Interviewer: The target is a DUF2071 domain-containing protein, with this sequence: MFDGNPWVSLVAFTMEKIRPRGLPYFPPVSCFDEINIRTYVTYKNKAGVYFLSIEGGTRVSCQIARSLSELPYRYSNMKREENLYHSQNRALKSSLELRYQVGAPMSGKSTLDKWLTEKYALFQDTPTAINEFEIHHVEWPIFEIGLKDVQVNYPKFNNLLSNKPDLAHYSPGVQVIAWGKKRNKKITGI

The starting minibinder is: MSDDDDIPLPDPDGDGDFYARVRNRVAIIYKQKSKKMKKKIRKIMEELSGTKYDEDDDDDPQVI

Folding the sequences together gives this model.
């Protein structure tokens, strides 16, 4: 919550050169486009991201990411060009069309901008456990962005998302380090 | 655009288990103003905070 309101984001990016420590990345499966829909939560006094949905643009990469992380990656047909992000999933009846222009680097981040981007934990609710992933990255470089076309159609989330977002960010990217899942078991039989 | 020169590296010999690069991140962001949506999101946070996991220890103070 920020100033008494929850926030939801749809975030689209390219994941590149993913690798375990001590191993090289393997290009056919280490690079894929991703869309996630997320909210922002606190668990055990740690602020983090909670994924409502996560999609990958490559079937094999989704299977590998699901196996390594237990995050429920679903395959969607994605196309990315310099100023375009497109996705479609017939099974979920979902689609995305983002056309945009990248502007100048943001000269100063608001408190809200930092609250939305400076998260260093991912939380996942499963039937048996709350999974926590610790993440480190440098502070996101944020650029101004002009949205030219926004078409968001996610039936499961149509009350959270619309074609008129309140805010938008572009970032050229960061390198990310992640640690293996910390499993916080739920108490069963009580 | 330059691949490796544009993204600062954390410690490459650090204690991380996985390494990756995120590129060309676009975020579209929505404030949740409706009372129904605020309640729904707050319920997610209560489940994560362990409200359900603390029910058999009823001394817990107010959960917000």
């Amino acid at each position: 919550m920020f100033d008494g309101n929850p926030w939801v984001s749809l975030v689209a990016f390219t994941m590149e050169k993913i690798r375990p420590r001590g191993l090289p990345y393997f290009p056919p499966v280490s690079c894929f486009d991703e869309i996630n829909i997320r909210t922002y939560v606190t668990y055990k006094n740690k602020a983090g991201v909670y994924f409502l949905s996560i999609e990958g643009g490559t079937r094999v990469s989704c299977q590998i990411a699901r196996s390594l992380s237990e995050l429920p990656y679903r395959y969607s047909n994605m196309k990315r060009e310099e100023n375009l992000y497109h996705s479609q999933n017939r099974a979920l009846k979902s689609s995305l069309e983002l056309r945009y222009q990248v502007g100048a680097p943001m000269s100063g981040k608001s408190t809200l901008d930092k609250w939305l981007t400076e998260k260093y934990a991912l939380f996942q609710d499963t039937p048996t456990a709350i999974n926590e992933f610790e993440i480190h990255h440098v502070e996101w470089p944020i650029f101004e962005i002009g949205l030219k076309d926004v078409q968001v159609n996610y039936p499961k989330f149509n009350n959270l998302l619309s074609n008129k977002p309140d805010l938008a960010h572009y970032s050229p990217g960061v390198q990310v380090i992640a640690w293996g899942k910390k499993r916080n078991k739920k108490i069963t039989g009580i | 655009m330059s691949d490796d020169d544009d993204i600062p590296l954390p410690d490459p010999d650090g204690d991380g288990d996985f390494y990756a690069r995120v590129r060309n991140r676009v975020a579209i962001i929505y404030k949740q103003k409706s009372k129904k949506m605020k309640k729904k999101i707050r319920k997610i946070m209560e489940e994560l905070s362990g409200t359900k996991y603390d029910e058999d220890d009823d001394d817990d103070p107010q959960v917000i």

Every structure and binding outcome here is a prediction, with no measurement behind it.

Will the target be bound less tightly after editing the binder's Asp6 to Gly and Ser49 to Ala?

Designer: No, more tightly, by prediction. Binder loop position 6 has no lasting contact either way, and helix position 49 only grazes target Tyr43 before and after, so the contacts don't explain the gain. Both edits are carried forward.

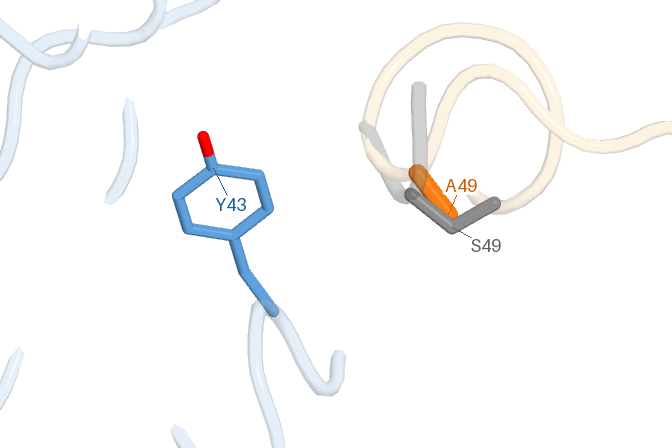
Binder Ser49 to Ala beside target Tyr43, with the old side chain gray, the new one orange and the target's residues blue. Here and below, any dashes link polar atoms that lie close in one sampled model; the text goes by what most predictions agree on, which may be fewer bonds.

Interviewer: Do Ala27 to Leu and Tyr30 to Ile improve on the best design so far?

Designer: No, the predicted binding is worse, and both are dropped. On the binder's second strand, Leu27 adds packing against target Val11 and His169, but Ile30 loses the tyrosine's contacts with target Lys164 and Pro165. The ring's reach may matter more than the added packing.

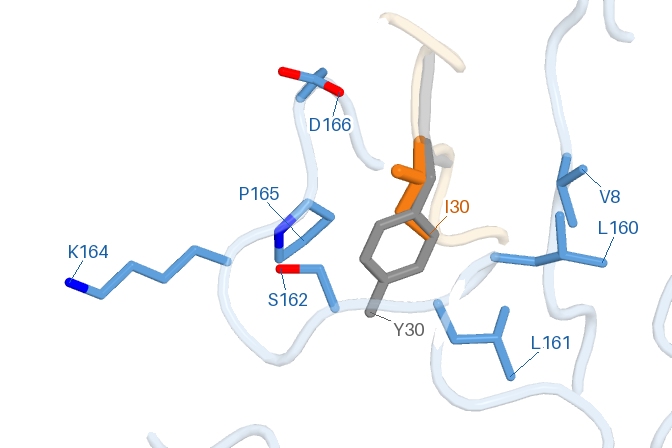
Binder Tyr30 to Ile, with target Val8, Leu161, Lys164 and Pro165.

Interviewer: Is binding lost with Ala20 to Asp and Val26 to Pro?

Designer: Yes, modelled binding declines, so neither stays. Asp20, on the binder's first strand, gains a hydrogen bond to target Glu16's backbone but puts a charge against the target's hydrophobic Met15 and Ile18. Binder Pro26 trades target Ile145 for Ala12 and Leu98, and proline generally suits strands poorly. Either edit could be responsible.

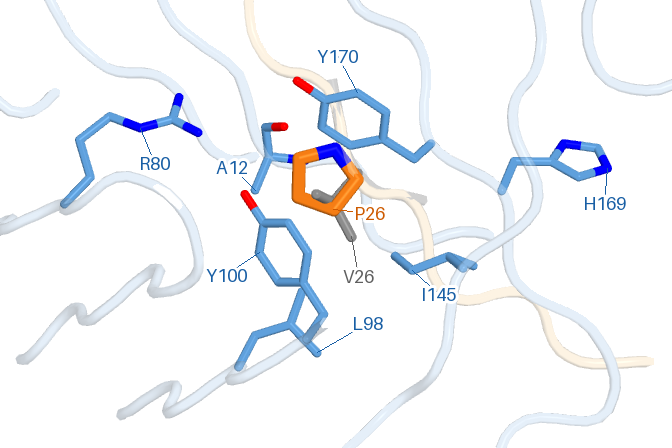
Binder Val26 to Pro, with target Ala12, Leu98, Tyr100, Ile145 and Tyr170.

Interviewer: What happens to affinity when Asp4 to Thr and Gly16 to Asp enter the binder?

Designer: Predicted affinity falls, and the candidate is set aside. Binder position 4 stays marginal, while Asp16 loses glycine's backbone hydrogen bond to target Arg21. Its neighbours also lose bonds to target Trp179 and Gly180, suggesting that glycine permits a useful loop shape.

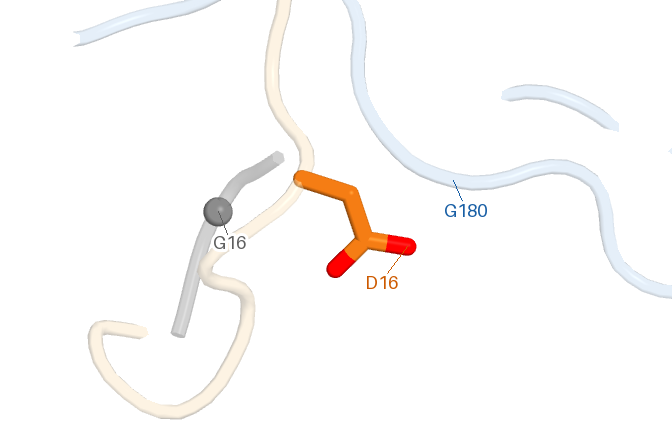
Binder Gly16 to Asp near target Gly180, with the old binder overlaid on the new pose.

Interviewer: Will the target be held less tightly after Asp5 to Glu and Ala27 to Lys?

Designer: Yes, less tightly in the prediction, so neither is kept. Binder position 5 loses its salt bridge to target Lys17. Binder Lys27 gains hydrogen bonds to target Tyr40 and the Leu116 backbone, but sits near target Arg38, where repulsion may outweigh them.

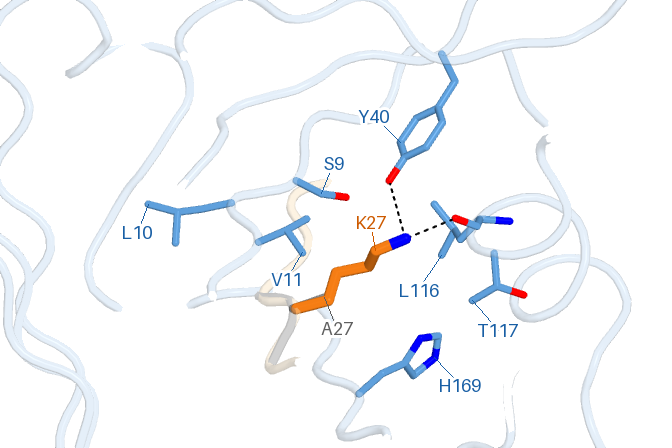
Binder Ala27 to Lys, with target Ser9, Val11, Tyr40 and Leu116.

Interviewer: Do Leu9 to Tyr and Ile29 to Leu make this a better binder?

Designer: No, a worse one as modelled, and both are discarded. Binder Tyr9 gives up leucine's packing against target Gln175. Binder Leu29 keeps isoleucine's partners and adds target Ser9 and Ala168. The cost may lie in the loop contact or in leucine's weaker preference for strands.

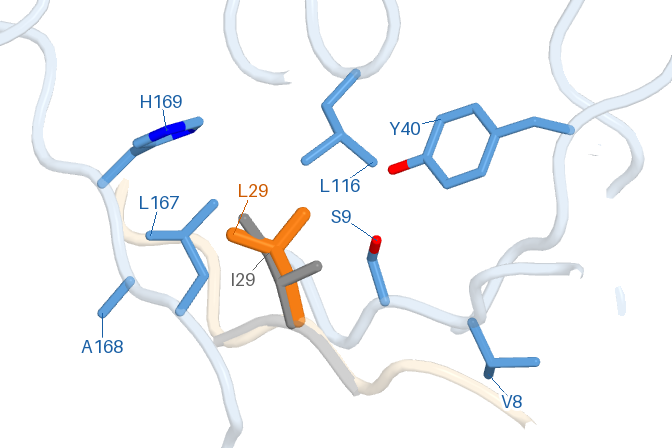
Binder Ile29 to Leu, with target Ser9, Leu116, Leu167, Ala168 and His169.

Interviewer: Is binding lost with Asp17 to Ser and Phe18 to Leu?

Designer: Yes, it is expected to decline, so the original residues remain. The strand's backbone bonds survive, but binder Ser17 cannot form the salt bridge to target Arg21, and binder Leu18 rests against target Ile18 instead of Pro20. Backbone pairing alone seems insufficient here.

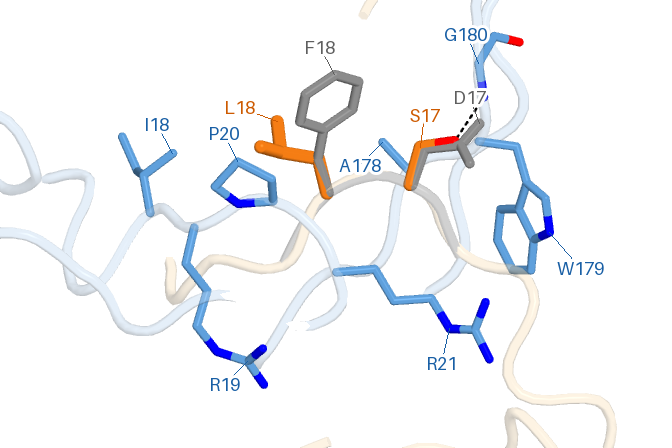
Binder Asp17 to Ser and Phe18 to Leu, with target Ile18, Pro20, Arg21 and Trp179.

Interviewer: What happens to affinity with Asp5 to Phe and Arg42 to Tyr?

Designer: Computed affinity holds about steady, and the best design so far is unchanged. Tyr42, on the binder's helix, keeps target Met1 and adds Pro6. Binder Phe5 loses the salt bridge to target Lys17, so that bridge is either dispensable or offset by the new packing.

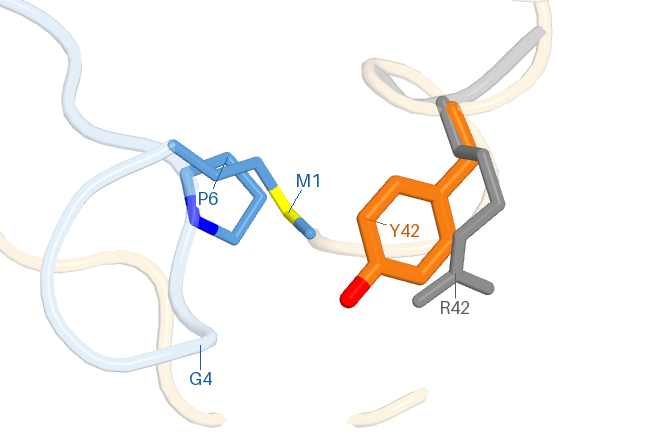
Binder Arg42 to Tyr, with target Met1, Gly4 and Pro6.

Interviewer: Will the target be bound less tightly after Ile29 to Lys and Ile41 to Pro?

Designer: Yes, weaker binding is predicted, and neither carries forward. Binder Lys29 hydrogen-bonds to target His169 but brings a charge among target Trp7, Leu116 and Leu167. Binder position 41 moves from target Pro6, Thr39 and Leu160 to Val41 and Tyr50, perhaps because proline distorts the helix.

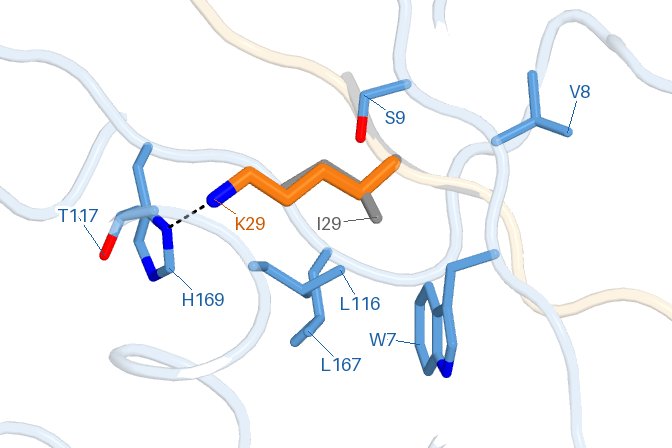
Binder Ile29 to Lys, with target Trp7, Leu116, Leu167 and His169.

Interviewer: Do Lys38 to Trp and Leu48 to Ala make a better binder?

Designer: No, it's predicted to be much the same, so they aren't adopted. Binder Trp38 keeps target Pro6 and adds Met1 and Val41, while the smaller Ala48 lets go of target Val41 and retains Ile130. These helix changes may cancel, or neither may matter much.

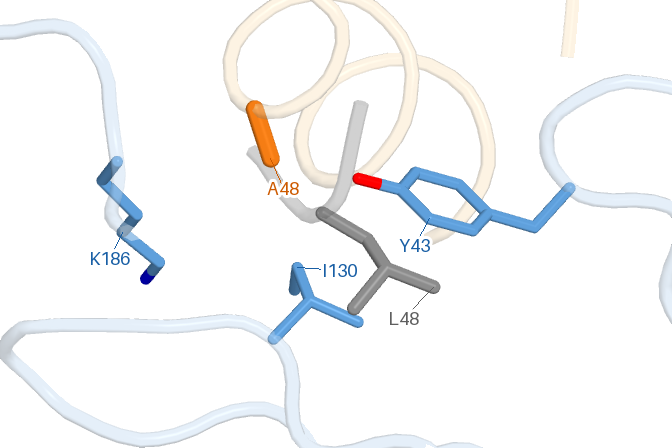
Binder Leu48 to Ala near target Tyr43, Ile130 and Lys186, with the old binder overlaid on the new pose.

Interviewer: Is binding lost with Val26 to Ser and Lys33 to Ser?

Designer: Yes, computed binding declines, and both are dropped. Binder Ser26 keeps its backbone bond to target Ala12 but loses valine's packing against target Tyr100, Ile145 and Tyr170. Binder position 33 hardly meets the target either way, so a small polar residue in that hydrophobic pocket is the likelier cause.

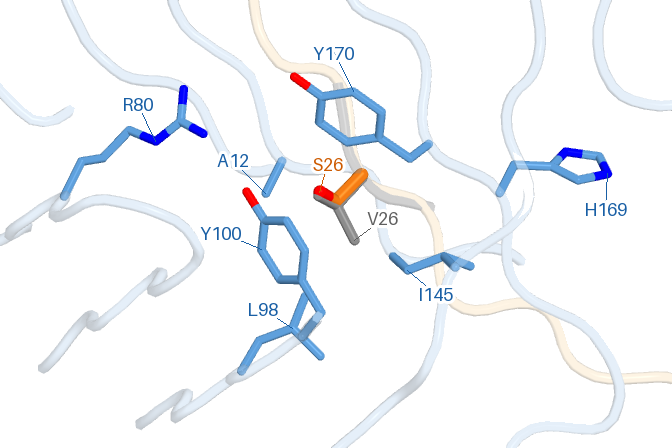
Binder Val26 to Ser, with target Ala12, Tyr100, Ile145 and Tyr170.

Interviewer: What happens to affinity when Ala20 to Arg and Arg23 to Trp are introduced?

Designer: Predicted affinity falls, so neither stays. Binder Arg20 places a charged residue against target Met15 and Ile18, as aspartate does. Binder Trp23 still touches target Glu16, but with a hydrogen bond in place of the salt bridge. Both are plausible costs.

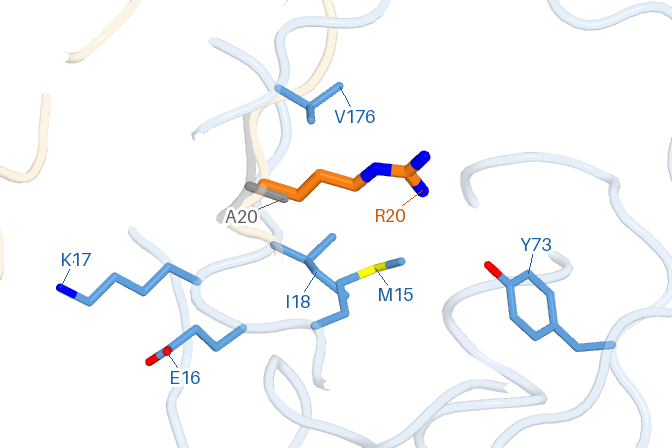
Binder Ala20 to Arg, with target Met15, Ile18 and Val176.

Interviewer: Will the target be held less tightly after Asp15 to Pro and Leu48 to Gln?

Designer: No, more tightly as modelled, making this candidate the best design so far. Binder Gln48 exchanges leucine's packing against target Val41 and Ile130 for hydrogen bonds to target Gln124 and the Phe51 backbone. Binder Pro15 loses a backbone bond to target Trp179 but may stiffen the loop. Elsewhere, binder Lys31 gains a salt bridge to target Asp3, and binder Lys40 reaches target Asn158 and Leu160. Glutamine's amide appears to suit its new partners, though neither edit can be credited alone.

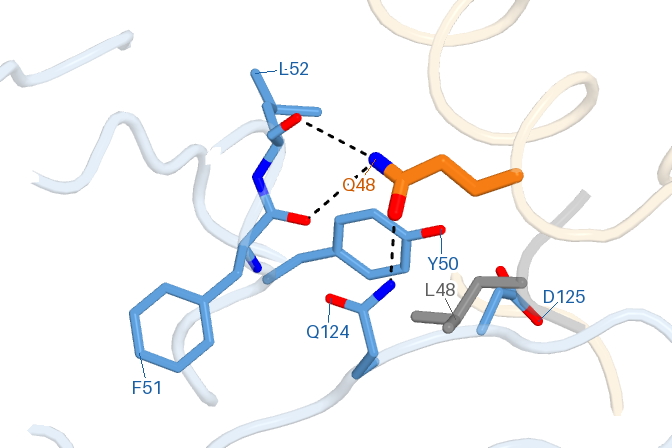
Binder Leu48 to Gln near target Tyr50, Phe51 and Gln124, with the old binder overlaid on the new pose.

Interviewer: Do Ile44 to Phe and Pro61 to Asp make that a better binder?

Designer: No, a far worse one by prediction, and both are rejected. Pro61, in the binder's tail, nestles against target Val41, Tyr50 and Ile130, whereas aspartate only brushes target Thr42. Binder Phe44 keeps target Phe157 and adds Lys156 and Leu160, while the newly gained contacts of binder Lys31 and Lys40 disappear. Lost hydrophobic packing in the tail and crowding by the ring could both contribute.

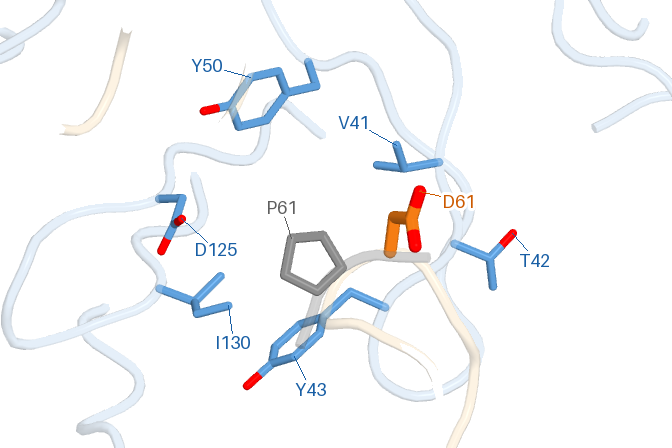
Binder Pro61 to Asp, with target Val41, Thr42, Tyr50 and Ile130.

Interviewer: Is binding lost with Pro8 to Ala and Pro10 to Val?

Designer: No, predicted binding is roughly preserved, and the edits aren't taken up. Before and after, binder position 8 has no lasting partner and position 10 only skims target Arg19. Some contacts shift elsewhere, including loss of the bond from binder Gln48 to target Gln124, so that bond may not be essential.

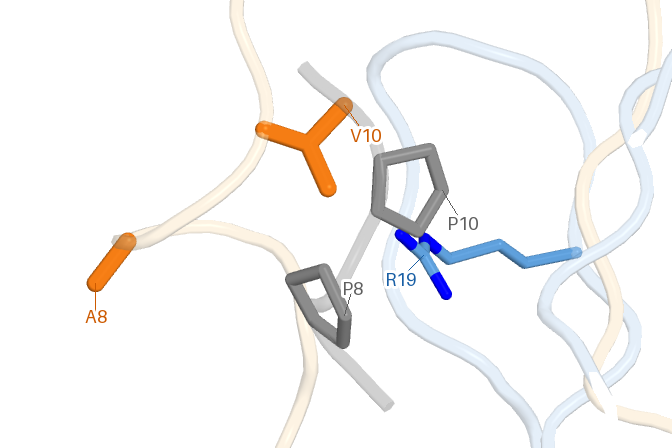
Binder Pro8 to Ala and Pro10 to Val, with target Arg19 and the old binder overlaid on the new pose.

Interviewer: Which design is best overall?

Designer: The one combining Asp6 to Gly, Asp15 to Pro, Leu48 to Gln and Ser49 to Ala. It is predicted to bind far better than the start, with a confidently modelled interface.

Its sequence is: MSDDDGIPLPDPDGPGDFYARVRNRVAIIYKQKSKKMKKKIRKIMEEQAGTKYDEDDDDDPQVI

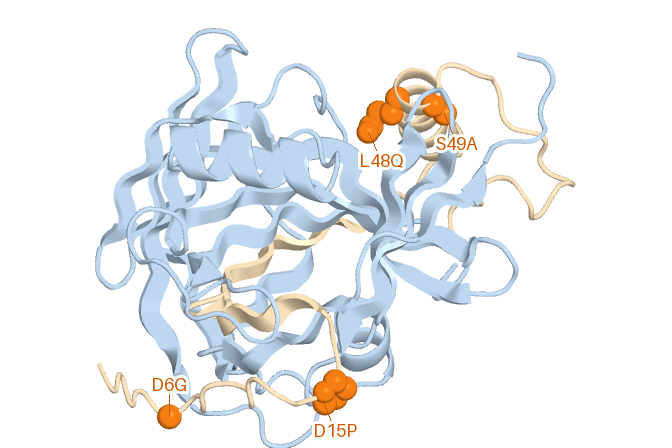
The final complex, with the target pale blue, the binder pale orange and side chains that differ from the start as orange spheres.

Interviewer: What does this target want from a binder?

Designer: The predictions favor two strands, spanning binder positions 17 to 31, that pair with the target's backbone and match its side chains. Because edits come in pairs, each positional preference is an inference.

At the first strand, they favor binder Gly16 leading in, an acidic residue at 17 for target Arg21, an aromatic at 18, a small nonpolar residue at 20, and a basic one at 23 for target Glu16. On the binder's second strand, they favor hydrophobic, branched Val26 and Ile29, a small Ala27 and an aromatic Tyr30. Beyond the strands, they favor binder Ile41 and Ile44 in the helix, polar Gln48 together with Pro15, and nonpolar Pro61 against the target's hydrophobic patch around Tyr50.

They disfavor charge at binder positions 20, 27, 29 and 61, serine at 26, and proline at strand position 26 or helix position 41. Extra contacts at an edited position do not by themselves promise tighter predicted binding.